Reading an antibody interface with YfcL, one variant at a time

The target is the YfcL protein from Marinomonas, or possibly one domain of it. The site of interest is a mostly helical surface with adjoining loops, where aromatic and aliphatic side chains lie among acidic ones.

Target sequence: MTLNFSERADQLTDQLRIIEHESHDSDELFYCAYILGLLGLHSSVEGDGSLTFDQYFYNELQATISAENLTEEDRAAINTLWKKVTT

The binder is an antibody Fv with this starting sequence: VH: EVQLVQSGAEVKKPGASVKVSCKASGYLFIVYYMHWVRQAPGQGLEWIGYIYPHAGEATYRRKFQGRVTMTADTSTSTVYMELSSLRSEDTAVYYCARGLSGHPSGGLGYWGQGTLVTVSS VL: DVQVTQSPSSLSASVGDRVTITCRSSQSLLDSKGINHLSWYLHKPGKAPQLLIYEASTLQSGVPDRFSGSGSGTDFTLTISSLQPEDFATYYCQQDINGILTFGQGTKVEIK

This is the structural model for those sequences.
Amino acid sequence: MTLNFSERADQLTDQLRIIEHESHDSDELFYCAYILGLLGLHSSVEGDGSLTFDQYFYNELQATISAENLTEEDRAAINTLWKKVTT
Amino acid sequence: EVQLVQSGAEVKKPGASVKVSCKASGYLFIVYYMHWVRQAPGQGLEWIGYIYPHAGEATYRRKFQGRVTMTADTSTSTVYMELSSLRSEDTAVYYCARGLSGHPSGGLGYWGQGTLVTVSS
Amino acid sequence: DVQVTQSPSSLSASVGDRVTITCRSSQSLLDSKGINHLSWYLHKPGKAPQLLIYEASTLQSGVPDRFSGSGSGTDFTLTISSLQPEDFATYYCQQDINGILTFGQGTKVEIK
């Protein structure tokens, strides 16, 4: 099944909100909020057909992470969470 | 580069309200706690409270409960602190400050330039 | 609320001196994960406070290594190994063990 950008973003948001709701780990809550926040900023983006939403958003996520002074542990954990929800 | 830019100085009369803004840039605004800290003349630093923009939830020091309201506008990456029923002892420089992580605890690593609020009759 | 008390209230020192400032908490700042919830700041008139040390001993990015923090539980120390002209300022400790922040009263470091 092929989802358009808004449908895929909504699907990922729903998955992350479940993880967020069930979590008791403040680090995990931060990583969920990080990806959820960025998903919200890109909620109205439409693709041009050259990338899937997951490919497009991964690039935006890496650009955001690189622009911030996050620890290596936080960067690795955010990317691990992204892989978890996209595979 | 993280930057916090605050609104300009204010002069108020007792009983009035003041609303100070803090515009953030250089980071993912909604996932970090934003704190407010003040320093009255000749006094030390005093924590007022924080807001978590992702949830829109604020926590205030008990002394300020009922007089302070913190809000966040995610569309402009701006936090506001409103202090009502002003008294002369509320004269201070007010700072916004961001934590180092997405936790309400941890060091305050990034600070705005401060906003002088003067309350005089 | 958890109280933190600094000592001394002020001190005079010369460039090159070793300076120590202590901070004592009314209750332990060590959490269940082994993290001490204590930070140190430098503050000069007309400028925003600057974070020096967090988690008792971790040096903030961009802060010179002449600054160090030590201690655990209720007793903490900030050390400046060789005081520089830019280090004359007021220093604050700050606790956040329960998500409610309090600052010490401050220690003014003045040129002798």

Heavy chain residues carry the prefix H:, light chain residues L:, and target residues no prefix. Numbering runs sequentially along each chain. All structures and binding outcomes here are computed predictions, not measurements. Each variant is built on and compared with the working design, the best so far. At first that is the starting Fv, which the model cannot place reliably on the target.

Does phenylalanine in place of H:Tyr27 weaken or strengthen the association?

Prediction: It does neither. This change in CDR-H1, the first heavy chain binding loop, keeps the aromatic ring and removes its hydroxyl. Neither version docks convincingly, so contacts offer no explanation. Tyrosine stays.

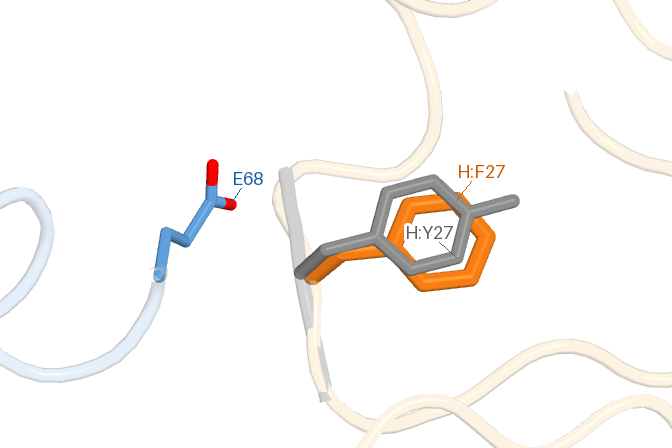
Phenylalanine in place of H:Tyr27, with the old side chain gray, the new one orange and target Glu68 blue. In every panel, a dashed line is a polar contact in that particular model; the discussion ignores those that don't recur across predictions.

Does leucine in place of H:Ile30 improve binding?

Prediction: No, it makes binding worse. These side chains are equally large and similarly hydrophobic, but branch at different carbons. Shape may therefore matter at this CDR-H1 position, although both poses are too uncertain to show how. Isoleucine stays.

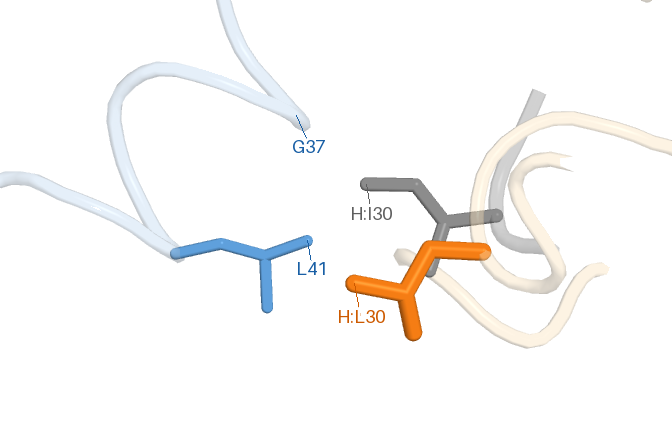
Leucine in place of H:Ile30, with target Gly37 and Leu41.

What is the effect of histidine in place of H:Leu28?

Prediction: Unfavourable, as binding suffers. A polar ring replaces a hydrophobic side chain in CDR-H1. With no dependable placement before or after, the loss cannot be traced to a contact. The change is dropped.

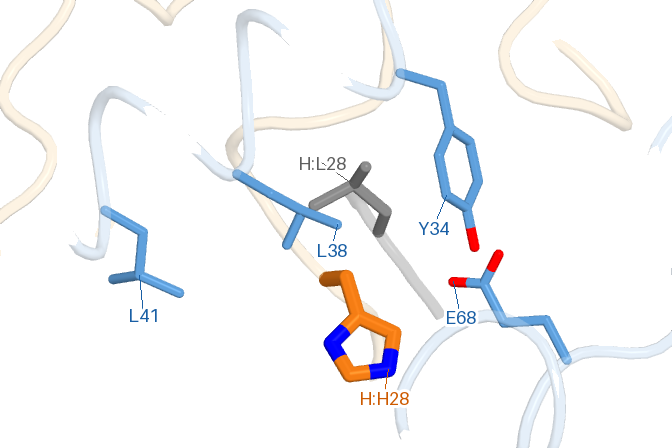
Histidine in place of H:Leu28, with target Tyr34, Leu38, Leu41 and Glu68.

Is binding weaker or stronger with asparagine in place of H:Tyr27?

Prediction: Weaker. Since phenylalanine is tolerated here and a small polar amide is not, the ring may matter more than the hydroxyl. That is only an inference, because the pose remains unsettled. Tyrosine is kept.

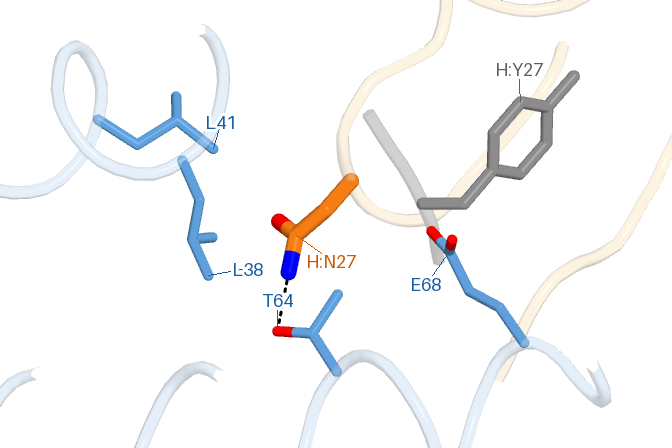
Asparagine in place of H:Tyr27, with the old binder laid onto the new pose beside target Leu38, Leu41, Thr64 and Glu68.

How does isoleucine in place of H:Leu28 change binding?

Prediction: It erodes binding. Isoleucine is also hydrophobic but branches closer to the backbone, which suggests that hydrophobicity alone is not enough here. There is no trustworthy pose to check this against, and the starting Fv remains the working design.

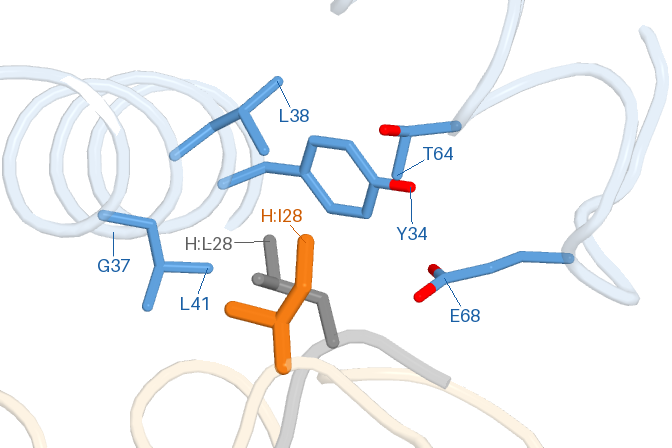
Isoleucine in place of H:Leu28, with target Tyr34, Gly37, Leu38 and Glu68.

Does arginine in place of H:Pro104 weaken or strengthen the association?

Prediction: It strengthens it. The Fv now takes up a well-defined position, yet the new arginine in CDR-H3 only grazes Asp27. Its positive charge may suit this acidic part of the target, or removing proline's rigid ring may let the loop settle differently. So slight a contact cannot decide between these readings. H:Arg104 joins the working design.

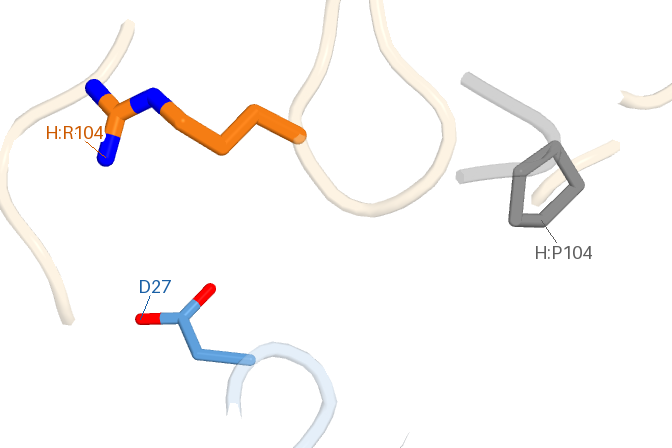
Arginine in place of H:Pro104, with the old binder laid onto the new pose beside target Asp27.

Does glutamate in place of H:His54 improve binding?

Prediction: No, it makes binding worse. This CDR-H2 histidine hydrogen bonds to Glu20 and rests against Ala33. Glutamate does neither and merely brushes Arg17, plausibly because its negative charge is unwelcome near Glu20. Elsewhere H:Leu28 gains contact with Leu38, but H:Val31 loses Phe30, and H:His103 loses both its packing against Tyr31 and its hydrogen bond to Asp74. Histidine stays.

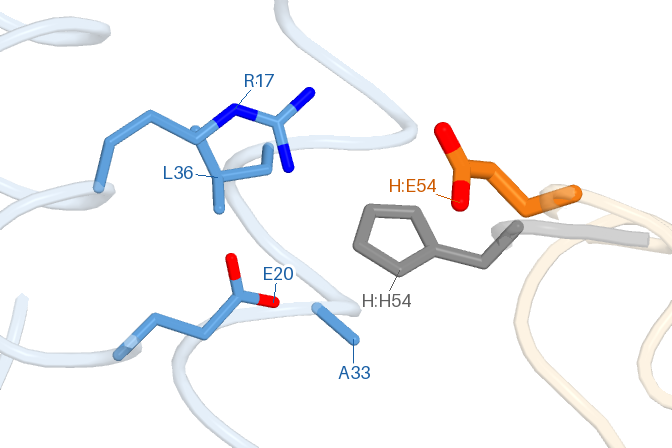
Glutamate in place of H:His54, with target Arg17, Glu20, Ala33 and Leu36.

What is the effect of asparagine in place of H:Ile30 together with tryptophan in place of H:Tyr32?

Prediction: Unfavourable, as binding suffers. In CDR-H1, isoleucine lies against Gly37, where the lack of a side chain leaves room to approach the helix. Asparagine finds no lasting contact. Tryptophan keeps tyrosine's contact with Phe30 and adds Leu70, but gives up the hydrogen bond to Glu68. Either loss could be responsible, and neither change is kept.

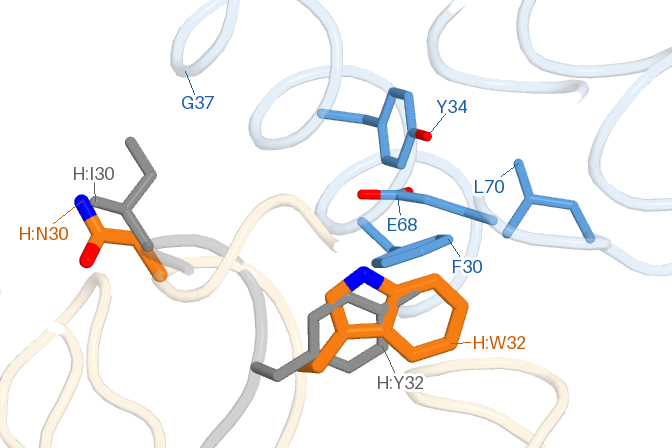
Asparagine in place of H:Ile30 and tryptophan in place of H:Tyr32, with target Phe30, Tyr34, Gly37, Glu68 and Leu70.

Is binding weaker or stronger with alanine in place of H:His103?

Prediction: Much weaker. This CDR-H3 histidine hydrogen bonds to Asp27 and Asp74 while nestling against Asp27, Phe30 and Tyr31. Alanine's methyl group can neither form hydrogen bonds nor fill the same space, which probably explains why the Fv loses its defined pose. Histidine is retained.

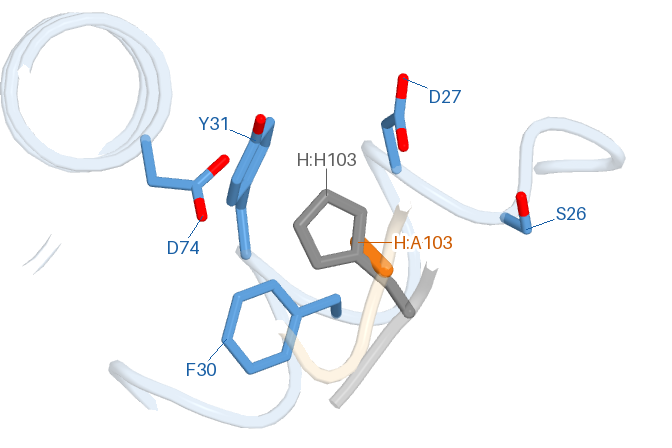
Alanine in place of H:His103, with target Asp27, Phe30, Tyr31 and Asp74.

How does valine in place of H:His54 change binding?

Prediction: It erodes binding severely, and the model can no longer place the Fv with confidence. Valine has no polar group to offer Glu20. With both an acidic and a hydrophobic replacement faring worse, the likely requirement is histidine's combination of a hydrogen bond donor and a flat ring. The working design stands.

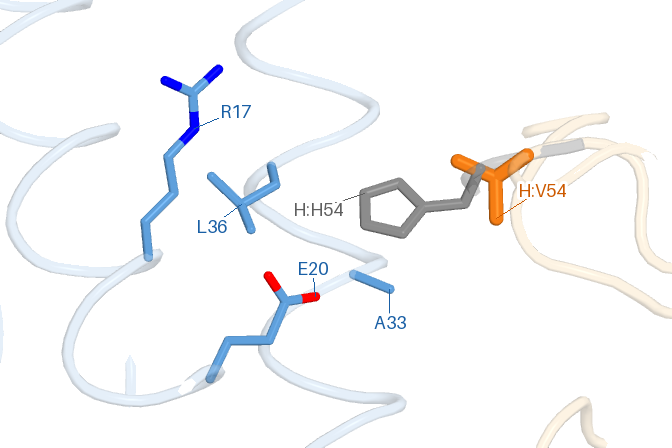
Valine in place of H:His54, with target Arg17, Glu20, Ala33 and Leu36.

Does histidine in place of H:Leu28 weaken or strengthen the association now that H:Arg104 is present?

Prediction: It weakens it greatly. In the working design, leucine leans on Tyr34 while its backbone hydrogen bonds to Glu68. With histidine, the whole placement becomes uncertain. Histidine could in principle make the same backbone bond, so leucine's fit against the helix may be what holds this stretch of loop in position. Leucine stays.

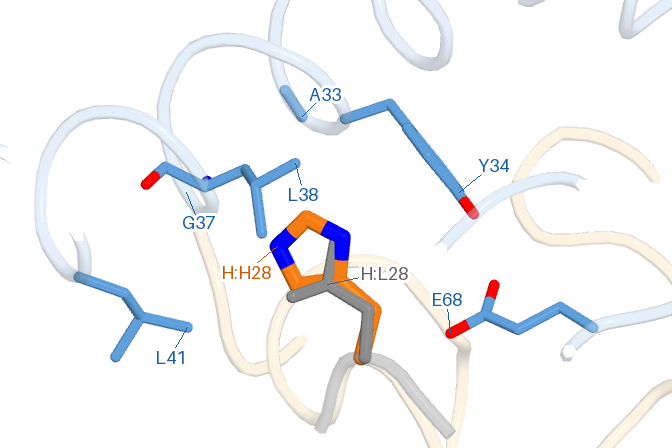
Histidine in place of H:Leu28, with target Ala33, Tyr34, Leu38 and Glu68.

Does serine in place of H:Gly107 improve binding?

Prediction: Yes, by a large margin. Neither residue makes a lasting contact with the target, but other parts of CDR-H3 rearrange theirs. H:Ser101 gains packing against Phe30 and a hydrogen bond to Asp74. H:His103 adds a backbone hydrogen bond to Asp27 while letting go of Phe30, Tyr31 and Asp74. Serine is less flexible than glycine, so it may act indirectly by favouring a loop shape that fits better. H:Ser107 is carried forward.

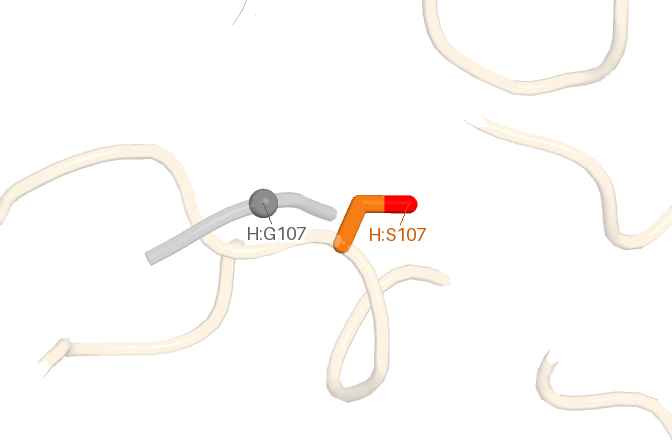
Serine in place of H:Gly107, with no target residue close enough to draw.

What is the effect of tyrosine in place of H:Gly26 together with threonine in place of H:Val31?

Prediction: Neutral, with binding about the same. In CDR-H1, glycine only skims Ala67 and Glu68, and the much larger tyrosine just brushes Glu68. Threonine is shaped much like valine and keeps its contacts with Phe30, Ala33 and Tyr34. Little changes at the interface, which fits the outcome, and neither change is adopted.

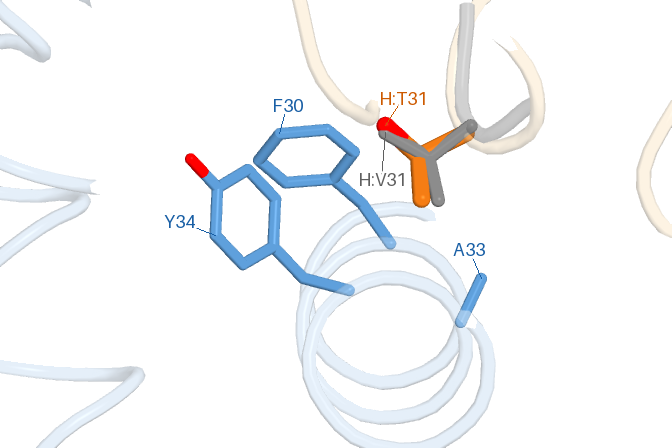
Threonine in place of H:Val31, with target Phe30, Ala33 and Tyr34.

Is binding weaker or stronger with aspartate in place of H:Leu28 and serine in place of H:Gly102?

Prediction: Much weaker, and no reliable pose remains. Aspartate removes the leucine that rests on Tyr34 and brings a negative charge near Glu68. In CDR-H3, glycine lightly touches Ser26, Asp27 and Phe30, where even a small side chain might crowd the loop. Earlier variants make the loss of leucine a reasonable suspect, but this pair cannot separate the two effects. Both changes are dropped.

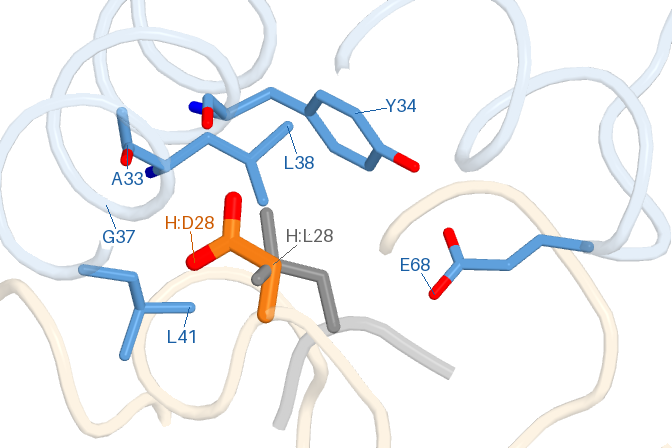
Aspartate in place of H:Leu28, with target Tyr34, Gly37, Leu38 and Glu68.

How does asparagine in place of H:Gly26 change binding?

Prediction: It leaves binding roughly as is. Glycine's glancing contacts with Ala67 and Glu68 become a glancing contact with Glu68 alone, as with tyrosine. The position seems to lie on a tolerant rim of the interface. Glycine stays.

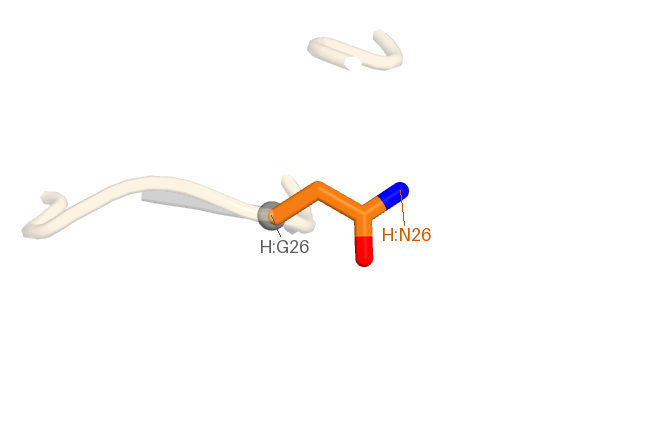
Asparagine in place of H:Gly26, with no target residue near enough to be shown.

Does the variant with isoleucine in place of H:Ala58 and proline in place of H:Ser101 weaken or strengthen the association?

Prediction: It strengthens it. The CDR-H2 position has no persistent target contact as either alanine or isoleucine. In CDR-H3, proline keeps serine's packing against Phe30 but loses its hydrogen bond to Asp74, and elsewhere H:Leu28 gains contact with Leu38. Proline may stiffen the loop and offer Phe30 a more hydrophobic surface, but neither change is tested alone, so the credit belongs to the pair. Both are kept.

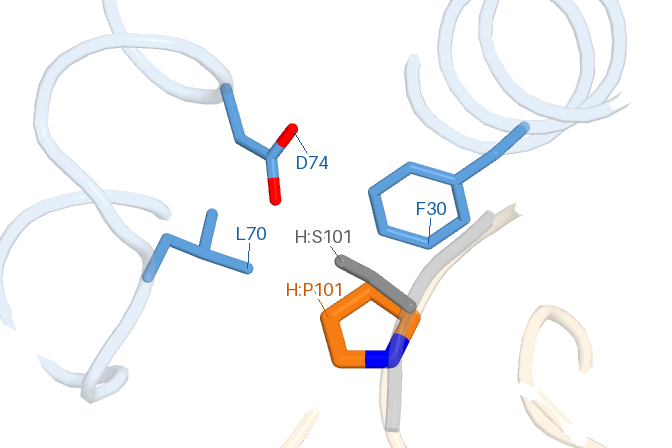
Proline in place of H:Ser101, with target Phe30, Leu70 and Asp74.

That variant is the best of the series, with predicted binding far better than that of the starting Fv and a confidently modelled interface. It differs from the start by H:Ile58, H:Pro101, H:Arg104 and H:Ser107.

Final sequence: VH: EVQLVQSGAEVKKPGASVKVSCKASGYLFIVYYMHWVRQAPGQGLEWIGYIYPHAGEITYRRKFQGRVTMTADTSTSTVYMELSSLRSEDTAVYYCARGLPGHRSGSLGYWGQGTLVTVSS VL: DVQVTQSPSSLSASVGDRVTITCRSSQSLLDSKGINHLSWYLHKPGKAPQLLIYEASTLQSGVPDRFSGSGSGTDFTLTISSLQPEDFATYYCQQDINGILTFGQGTKVEIK

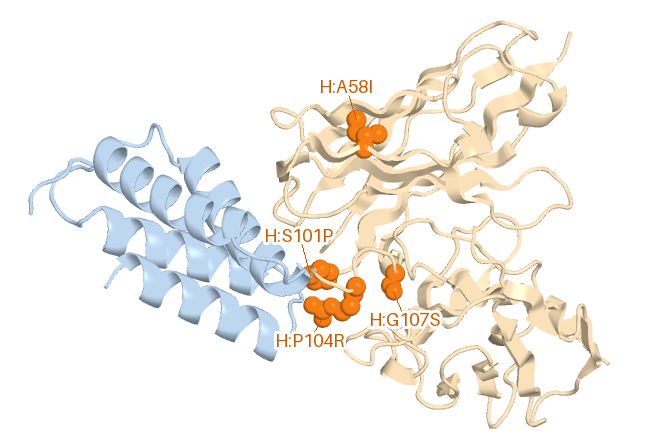
The whole final complex, with the target pale blue, the binder pale orange and the side chains that differ from the start as orange spheres.

The predictions favour a binder that covers the target's hydrophobic helical surface and offers polar partners to the acids around it. CDR-H1 supplies much of the packing. Leucine is preferred at H:Leu28, against Tyr34 and Leu38, and isoleucine at H:Ile30, over Gly37. H:Val31 gives Phe30, Ala33 and Tyr34 a small branched side chain, a role threonine also appears able to fill. H:Tyr27 rests against Glu68 and seems to need an aromatic ring, while H:Tyr32 combines packing against Phe30 with a hydrogen bond to Glu68.

For the other acids, the models favour histidines and positive charges. H:His54 hydrogen bonds to Glu20 while lying against Ala33 and Leu36, and H:His103 holds Asp27 through both side chain and backbone. Salt bridges join H:Arg104 to Asp74 and, from CDR-L1, L:Lys33 to Asp25. Loop shape appears to count too: serine is favoured at H:Ser107 despite having no steady target contact, as is H:Pro101 against Phe30 when paired with H:Ile58.

The predictions argue against replacing either histidine, putting acidic side chains near Glu20 or, less certainly, Glu68, and treating leucine and isoleucine as interchangeable in CDR-H1.